Q: Which surface of the target does this binder cover?

A: The target is a tail protein, or perhaps one domain of it. The binder, a 94-residue helical minibinder, lies over a patch built from helices, a glycine-rich loop and the chain's C-terminal end. The patch is mixed: greasy side chains in the middle, charged ones around them, and exposed loop backbone that can take hydrogen bonds.

Q: These are the two chains I am starting from.
Target: MQVRTQQHDTVDALVWRYLGDGAGYVEHTLEMNPALARHGAVLPAGLLVTLPDPAASVAAMADIVQLWD
Starting binder: SRIIELFDELIEALERGEYDRAFELMKEALKAAVEELQHGRLSRRRRKRLEDAGITLYFAVKVFMKLAGDEEELDNVAPYGLRHVKREKAKLEQ

Folding the sequences together gives this model.
């Protein structure tokens, strides 16, 4: 899902607001949005960020597990 | 449960710096979480907690794969991973 940043948002704040508490979601969000790294810890307001869908996260987990079977 | 038992063993391995064992336990825990998410009968609350734990394990596995054989860097990141694993276990127990 796509969301826009508010003033003073961090990736942590976005993840907590929309997805809840989970450190792995922050890392997943950074992986999905490579351009975020250039902004530092605090993001400009109005930036479009794609957040992970939990179903897509489960699919990624299943894919890596299959590589070990 | 099986997942909680795996988290207990994982925490122990990380605390002892047994990173090969920790890596194998992370993989087993992630496999168990995926199986339950795909095939279990889960409340909405339990599904959310398994999703949270699974994604934490997923990225922990990726970090350990990247740092394979680099014990100094594994020592540096293990306390961070340990804190997150403990938090996810506590959430699953609720």
């Amino acid at each position: 899902m796509q969301v826009r940043t508010q003033q003073h948002d961090t990736v942590d704040a976005l993840v907590w607001r929309y997805l809840g508490d989970g450190a792995g979601y922050v890392e997943h969000t950074l992986e999905m949005n490579p351009a975020l790294a250039r902004h530092g810890a605090v993001l400009p307001a109005g930036l479009l960020v794609t957040l992970p869908d939990p179903a897509a996260s489960v699919a990624a987990m299943a894919d890596i597990v299959q590589l070990w079977d | 449960s099986r997942i909680i038992e795996l988290f207990d063993e994982l925490i122990e391995a990380l605390e002892r710096g047994e990173y090969d064992r920790a890596f194998e336990l992370m993989k087993e825990a992630l496999k168990a979480a995926v199986e339950e998410l795909q095939h279990g009968r889960l409340s909405r609350r339990r599904r959310k907690r398994l999703e949270d734990a699974g994604i934490t394990l997923y990225f922990a596995v990726k970090v350990f794969m990247k740092l394979a054989g680099d014990e100094e860097e594994l020592d540096n990141v293990a306390p961070y991973g340990l804190r997150h694993v403990k938090r996810e276990k506590a959430k699953l127990e609720q």

A: In the starting model, the binder's helix 2 lays Leu30, Val34 and Leu37 over the target's Val58, Met61, Ala62, Val65 and Trp68. Helix 3 sets Ile55 and Phe59 around the target's Gly24, Tyr25, Glu27 and His28. At the loop, the binder's Arg87 and Lys91, from helix 4, hold the target's Asp21. The structures and the binding outcomes here are all computed, and only experiments could confirm them.

Q: Tell me plainly whether methionine in place of Asp52, together with asparagine in place of Thr56, helps or harms the binder's predicted binding.

A: Neither, really; the mutant is predicted to bind about as well, so the starting design stays the incumbent. Both residues are on helix 3. Asp52 hydrogen-bonds to the target's Tyr25, while Met52 packs against Asp21 and Tyr25. Asn56 gains a hydrogen bond to the backbone of Gly24, where Thr56 made only slight contact. Meanwhile the binder's Arg87 and Lys91 let go of Asp21. Perhaps the gains and losses cancel.

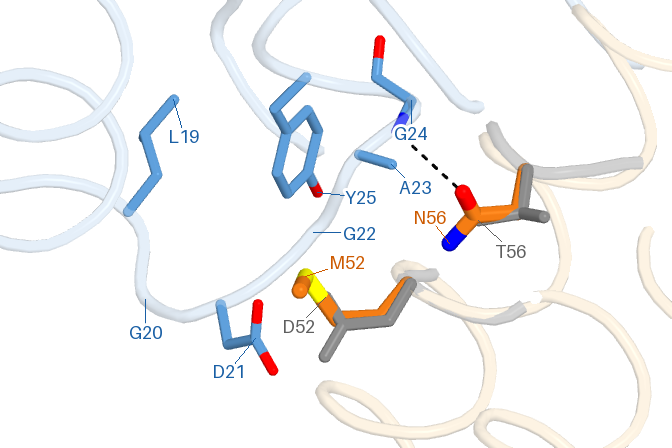
Methionine in place of Asp52 and asparagine in place of Thr56, near the target's Asp21, Gly24 and Tyr25, with the old side chains gray, the new ones orange and the target's residues blue. Dashes in these pictures mark polar contacts in a single prediction; the text follows the consensus of the predictions, so the two can differ.

Q: Would phenylalanine in place of Leu30, with leucine in place of Ala68, likely compromise the hold of the binder on the target?

A: Yes, the predicted hold is weaker, and the incumbent stays. Leu30, on helix 2, packs on the target's Met61, Val65 and Trp68. Ala68 sits in a loop with no steady contact to the target. Neither replacement settles into a reliable modelled position. The bulkier, flat ring may suit the space at position 30 poorly, but the two edits came together, so the blame can't be assigned.

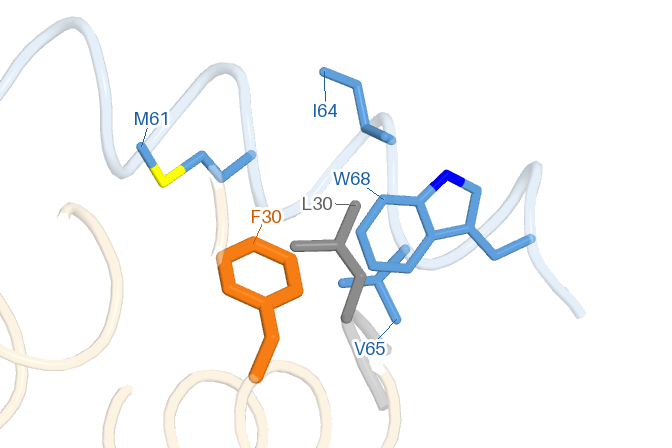
Phenylalanine in place of Leu30, beside the target's Met61, Ile64, Val65 and Trp68.

Q: So if I introduce isoleucine in place of Lys31, does predicted binding go down?

A: No, it holds steady in the prediction, and the incumbent is unchanged. Lys31, on helix 2, packs on the target's Val65 and forms a salt bridge with Asp69. Ile31 gives up that charge pairing but rests on both Val65 and Trp68. Greasy contact probably makes up for the lost charge. Elsewhere, the binder's Glu51 and Asp52 also pick up contacts, with Pro54 and Tyr25.

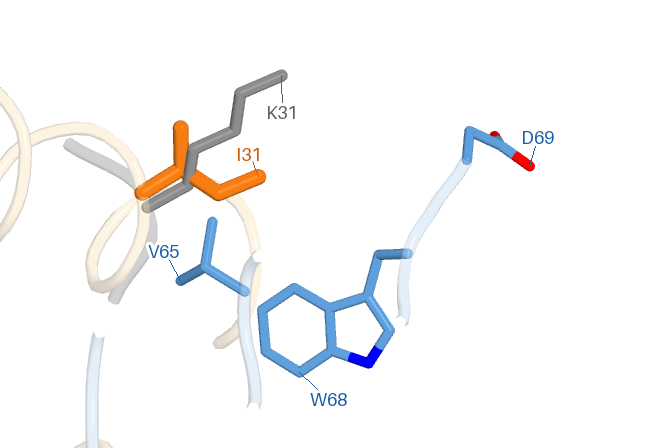
Isoleucine in place of Lys31, near the target's Val65, Trp68 and Asp69.

Q: Would the mutant with glutamate in place of Asp52 bind the target less well than the incumbent?

A: No, it is predicted to bind far better, and it becomes the new incumbent. The acid is kept, but its partner changes: Asp52 hydrogen-bonds to the target's Tyr25, whereas Glu52 hydrogen-bonds to the backbone of Asp21 and packs against that residue. The likely reason is reach, since glutamate is one carbon longer than aspartate.

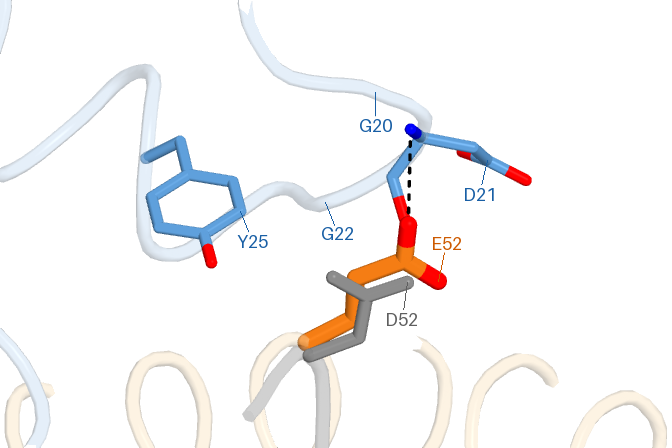
Glutamate in place of Asp52, near the target's Gly20, Asp21, Gly22 and Tyr25.

Q: With Glu52 in place, tell me plainly whether methionine for Leu37 plus asparagine for Phe59 helps or harms.

A: Harms, and by a wide margin in the prediction; the Glu52 design remains the incumbent. Leu37, on helix 2, packs on the target's Val58. Phe59, on helix 3, covers Gly24, Glu27, His28 and Glu31. In the mutant neither new side chain has a trustworthy position. Asparagine is small and polar, so it probably can't replace the broad cover of an aromatic ring, though the methionine may share the blame.

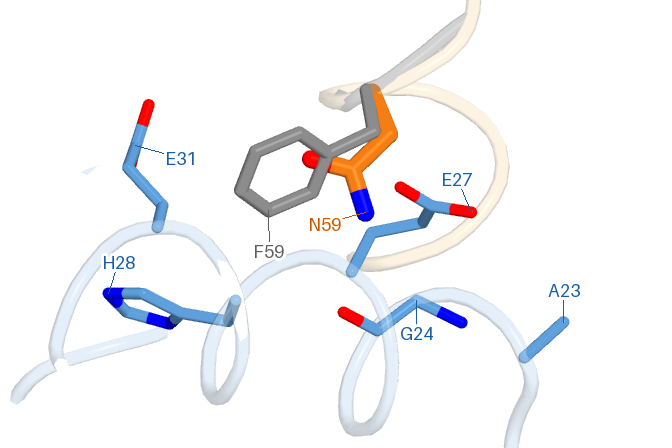
Asparagine in place of Phe59, laid onto the earlier design's pose, near the target's Gly24, Glu27, His28 and Glu31.

Q: Would threonine in place of Ile55, along with serine in place of Lys91, likely compromise the hold?

A: Yes, severely, according to the prediction, so the incumbent stays. Ile55 packs on the target's Gly24, Tyr25 and Ser57. Lys91 forms a salt bridge with Asp21 and a hydrogen bond to its backbone. Threonine is less greasy than isoleucine, and serine has no charge to offer Asp21. Either loss could matter; the model places neither new side chain reliably and can't separate them.

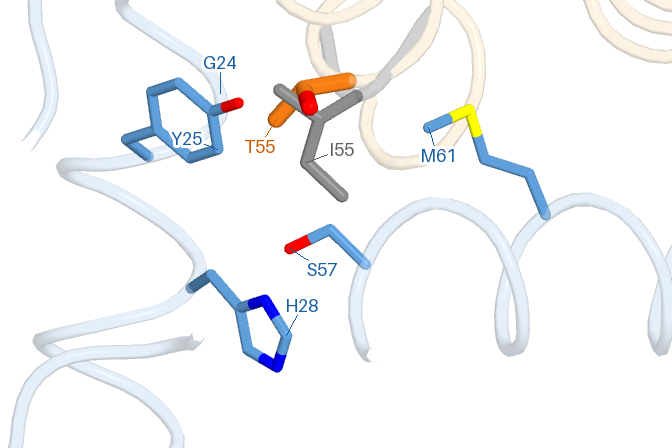
Threonine in place of Ile55, laid onto the earlier design's pose, near the target's Gly24, Tyr25, Ser57 and Met61.

Q: So if I introduce phenylalanine in place of Lys27 and aspartate in place of Glu51, does predicted binding go down?

A: Yes, it drops a long way, and the incumbent holds its place. Lys27, near the target's C-terminal end, packs on Trp68. Glu51, on helix 3, makes only light contact with Tyr25, Pro54, Val58 and Met61. An aromatic ring beside Trp68 might look attractive, yet the mutant gives no dependable pose for either residue. The contacts don't explain the failure or say which edit causes it.

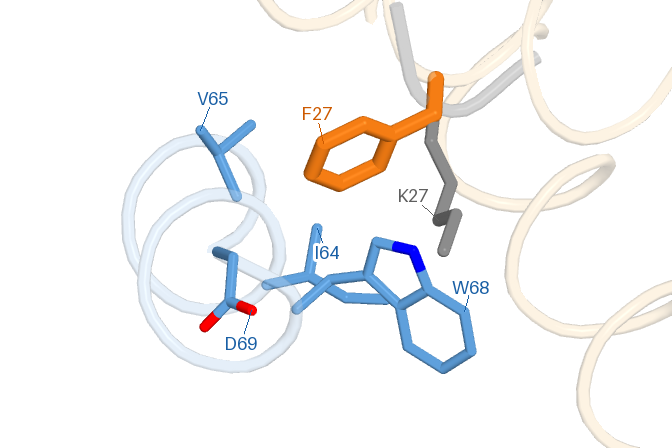
Phenylalanine in place of Lys27, near the target's Ile64, Val65, Trp68 and Asp69.

Q: Would the mutant with tryptophan in place of Thr56 and lysine in place of Arg87 bind less well than the incumbent?

A: Yes, far less well in the prediction; nothing is carried forward. In the incumbent, Thr56 hydrogen-bonds to the backbone of the target's Gly24, and Arg87 pairs with Asp21. Lysine keeps the positive charge, while tryptophan is much larger than threonine. Crowding at position 56 is therefore a reasonable suspicion, but no more than that, because neither residue is confidently placed.

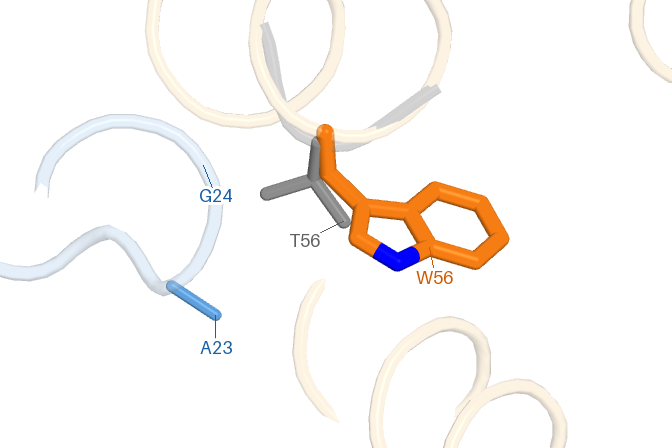
Tryptophan in place of Thr56, laid onto the earlier design's pose, near the target's Ala23 and Gly24.

Q: Tell me plainly whether isoleucine in place of Glu51 helps or harms.

A: Neither, really; predicted binding is about the same, and the incumbent stays. Glu51 only grazes its neighbours on the target, while Ile51 packs on Val58. The binder's Val34 also gains contact with Val65. Greasy isoleucine suits Val58, but the extra contact brings no clear predicted benefit.

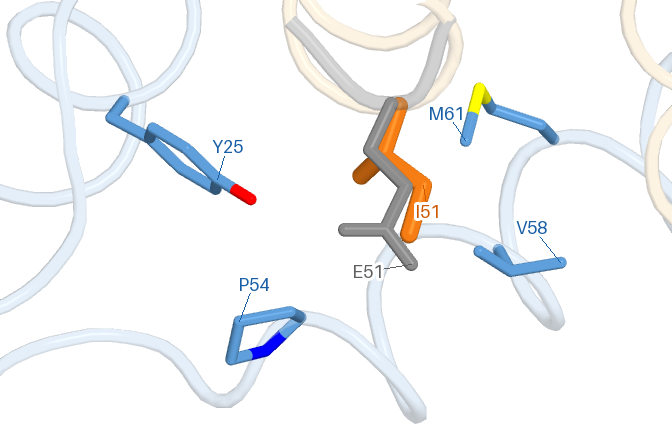
Isoleucine in place of Glu51, near the target's Tyr25, Pro54, Val58 and Met61.

Q: Would alanine in place of Gly54, together with tyrosine in place of Phe59, likely compromise the hold?

A: Unlikely; the hold is predicted to tighten, and this mutant becomes the incumbent. Both sites are on helix 3. Ala54 packs on the target's Met61, which Gly54 hardly reached. Tyr59 keeps all of Phe59's packing and adds a hydrogen bond to Glu31. A ring that also carries a polar group plausibly suits this mixed spot, but alanine may contribute too. A few contacts from Leu30, Val34 and Tyr58 are lost.

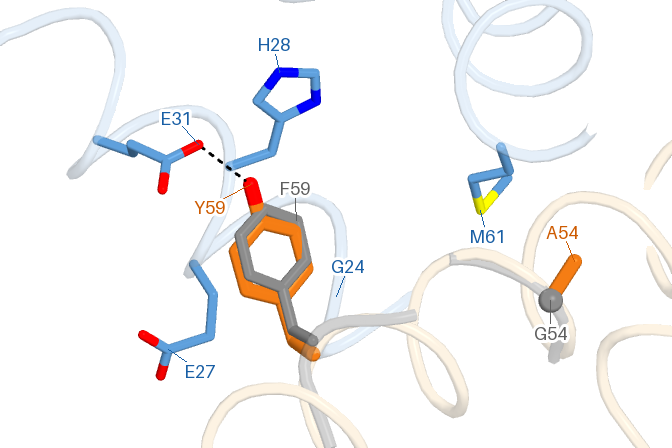
Tyrosine in place of Phe59 and alanine in place of Gly54, near the target's Gly24, Glu27, His28, Glu31 and Met61.

Q: Starting from that design, if I introduce methionine in place of Val34 and asparagine in place of Tyr59, does predicted binding go down?

A: Yes, it drops sharply, and the incumbent with Ala54 and Tyr59 stays. Val34, on helix 2, packs on the target's Ala62. Tyr59 packs on Gly24, Glu27, His28 and Glu31 and hydrogen-bonds to Glu31. Both replacements lack a dependable pose. Losing the aromatic ring again looks costly, though methionine at 34 can't be cleared.

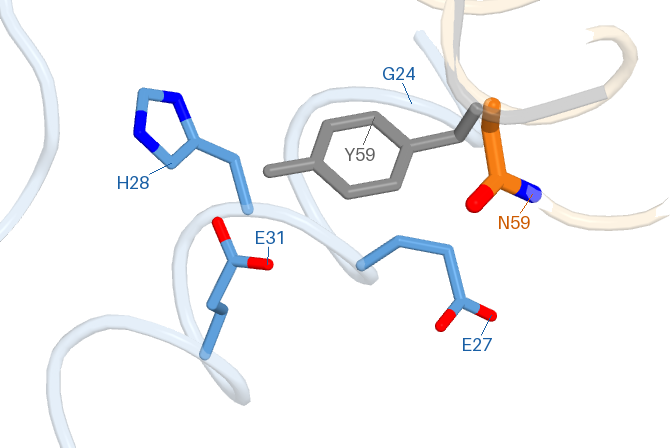
Asparagine in place of Tyr59, laid onto the earlier design's pose, near the target's Gly24, Glu27, His28 and Glu31.

Q: Would the mutant with tyrosine in place of Val61 and arginine in place of Lys91 bind less well than the incumbent?

A: Yes, far less well by prediction, so the incumbent is kept. On helix 3, Val61 packs on the target's Trp68; Tyr61 still does, and adds a hydrogen bond. On helix 4, Lys91 pairs with Asp21 and bonds to its backbone, while Arg91 makes only glancing contact. Arginine has the same charge, so charge alone doesn't secure this anchor. Whether its loss explains the whole drop is unclear.

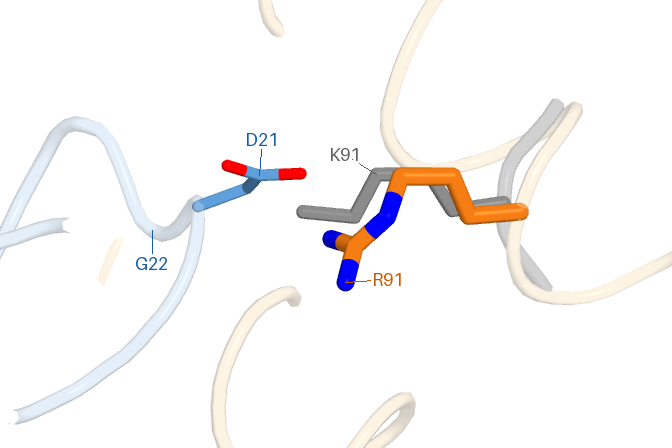
Arginine in place of Lys91, near the target's Asp21 and Gly22.

Q: Tell me plainly whether isoleucine in place of Leu30 plus aspartate in place of Val34 helps or harms.

A: Helps, in the prediction, and the mutant is the new incumbent. Ile30 packs on the target's Ala62 and Val65, giving up Leu30's contact with Trp68. Asp34 touches Val58 and Ala62, greasy neighbours that don't obviously favour an acid. Nearby, the binder's Lys27 gains a hydrogen bond to the backbone of Trp68 and Phe23 reaches Asp69, while Lys31 loses its salt bridge with Asp69. The contacts don't show which edit brings the gain.

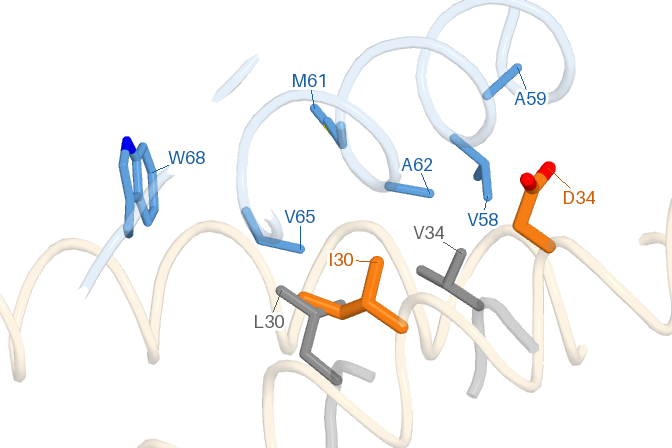
Isoleucine in place of Leu30 and aspartate in place of Val34, near the target's Val58, Met61, Ala62, Val65 and Trp68.

Q: Would tyrosine in place of Lys31, with glutamate in place of Leu37, likely compromise the hold?

A: Yes, very much so in the prediction, and the incumbent stays. Lys31 now makes only faint contact with the target's Ala62 and Gln66, whereas Leu37 packs on Val58. Neither new side chain is placed with confidence. A charged glutamate is a poor match for greasy Val58, which may be the larger problem, but the bulky tyrosine arrives with it.

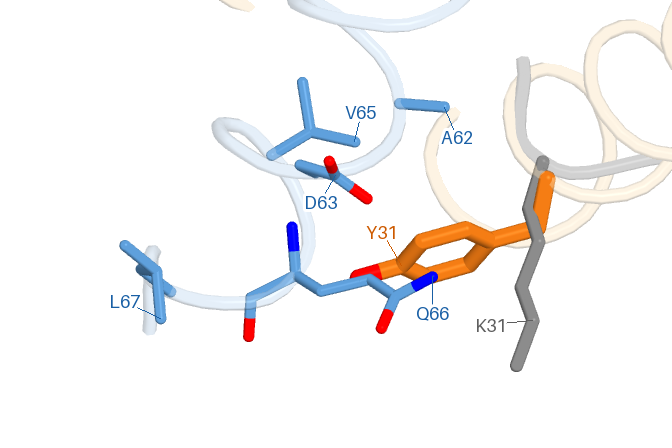
Tyrosine in place of Lys31, laid onto the earlier design's pose, near the target's Ala62, Val65 and Gln66.

Q: So if I introduce aspartate in place of Glu52, does predicted binding go down?

A: Yes, it drops heavily, and Glu52 stays in the incumbent. Glu52 hydrogen-bonds to the backbone of the target's Asp21 and packs on Asp21 and Tyr25. Asp52 returns to a hydrogen bond with Tyr25. The binder's Thr56 and Lys91 also lose their backbone hydrogen bonds to the loop, although Lys48 gains one. The shorter acid probably can't support the same grip.

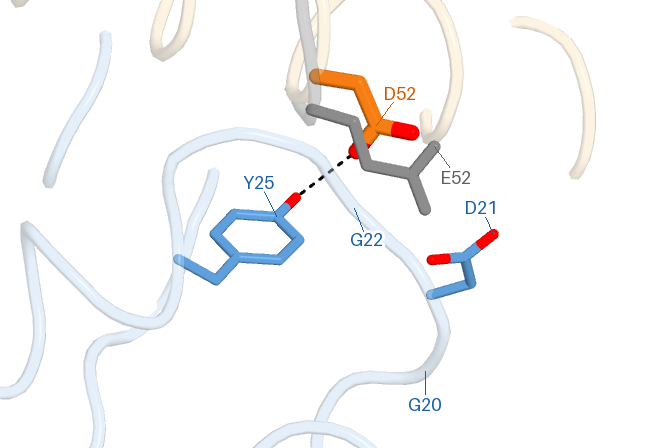
Aspartate in place of Glu52, near the target's Gly20, Asp21, Gly22 and Tyr25.

Q: Would the mutant with alanine in place of Glu51 and glutamate in place of Lys91 bind less well than the incumbent?

A: Yes, far less well in the prediction, and the incumbent is retained. Glu51 packs on the target's Pro54, Ala55 and Val58; Ala51 keeps only Pro54. Lys91 holds Asp21, while Glu91 has no steady contact. Two negative charges should repel, which probably explains that loss. The binder's Glu52 also loses its hold on Asp21. The smaller residue at 51 could still play a part.

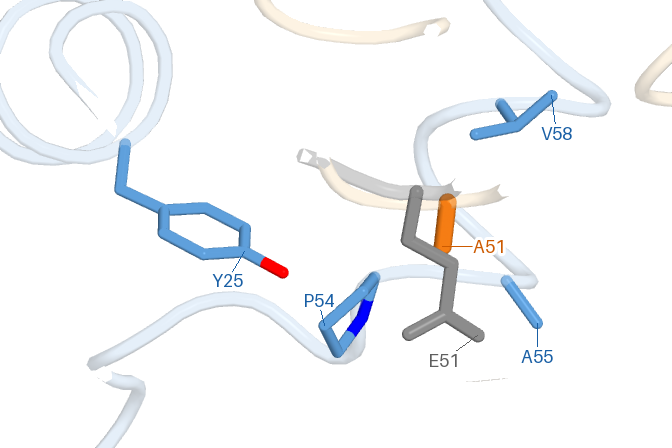
Alanine in place of Glu51, near the target's Tyr25, Pro54, Ala55 and Val58.

Q: Which design stands as the overall best?

A: The one carrying Ile30, Asp34, Glu52, Ala54 and Tyr59, predicted to bind far better than the starting binder.
Final binder: SRIIELFDELIEALERGEYDRAFELMKEAIKAADEELQHGRLSRRRRKRLEEAAITLYYAVKVFMKLAGDEEELDNVAPYGLRHVKREKAKLEQ

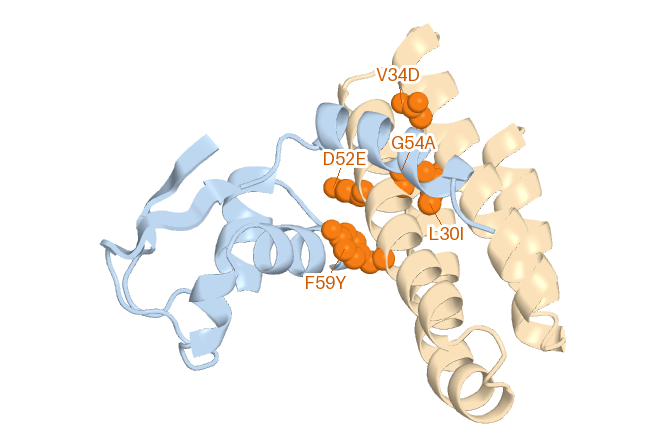
The whole final complex, with the target pale blue, the binder pale orange and the side chains that differ from the start shown as orange spheres.

Q: What does this target want from a binder?

A: The predictions favor a firm grip on the loop around the target's Asp21. The clearest lesson is at binder position 52: glutamate is strongly preferred to aspartate, both when it is introduced and when it is reversed. Lysine at 91 is the best supported partner for Asp21; serine, arginine and glutamate there all appear in much weaker mutants, though always beside another edit. Arg87 adds a second positive charge, and lysine in its place is unresolved.

Position 59 favors an aromatic side chain over Gly24, Glu27, His28 and Glu31. Tyrosine can add a polar contact, while asparagine appears in two large predicted losses, each with a companion edit. Next to it, Ile55 supplies greasy packing, and Thr56 fits modestly by the loop; asparagine at 56 appears in a neutral pair, tryptophan in a failing one.

Along helix 2, the modelled interface uses a branched greasy residue at 30 and leucine at 37, facing Val58, Ala62 and Val65. Phenylalanine at 30, and methionine or glutamate at 37, are risky choices, though none is judged alone. Aspartate at 34 is accepted alongside Ile30, for reasons the contacts leave open. Positions 31 and 51 are more forgiving, since isoleucine alone is neutral at each in the design where it is tried. Near Trp68, Lys27 and Val61 are the safer choices: aromatic replacements there come with large predicted losses, even where Tyr61 gains a contact. More contact, then, isn't always better binding.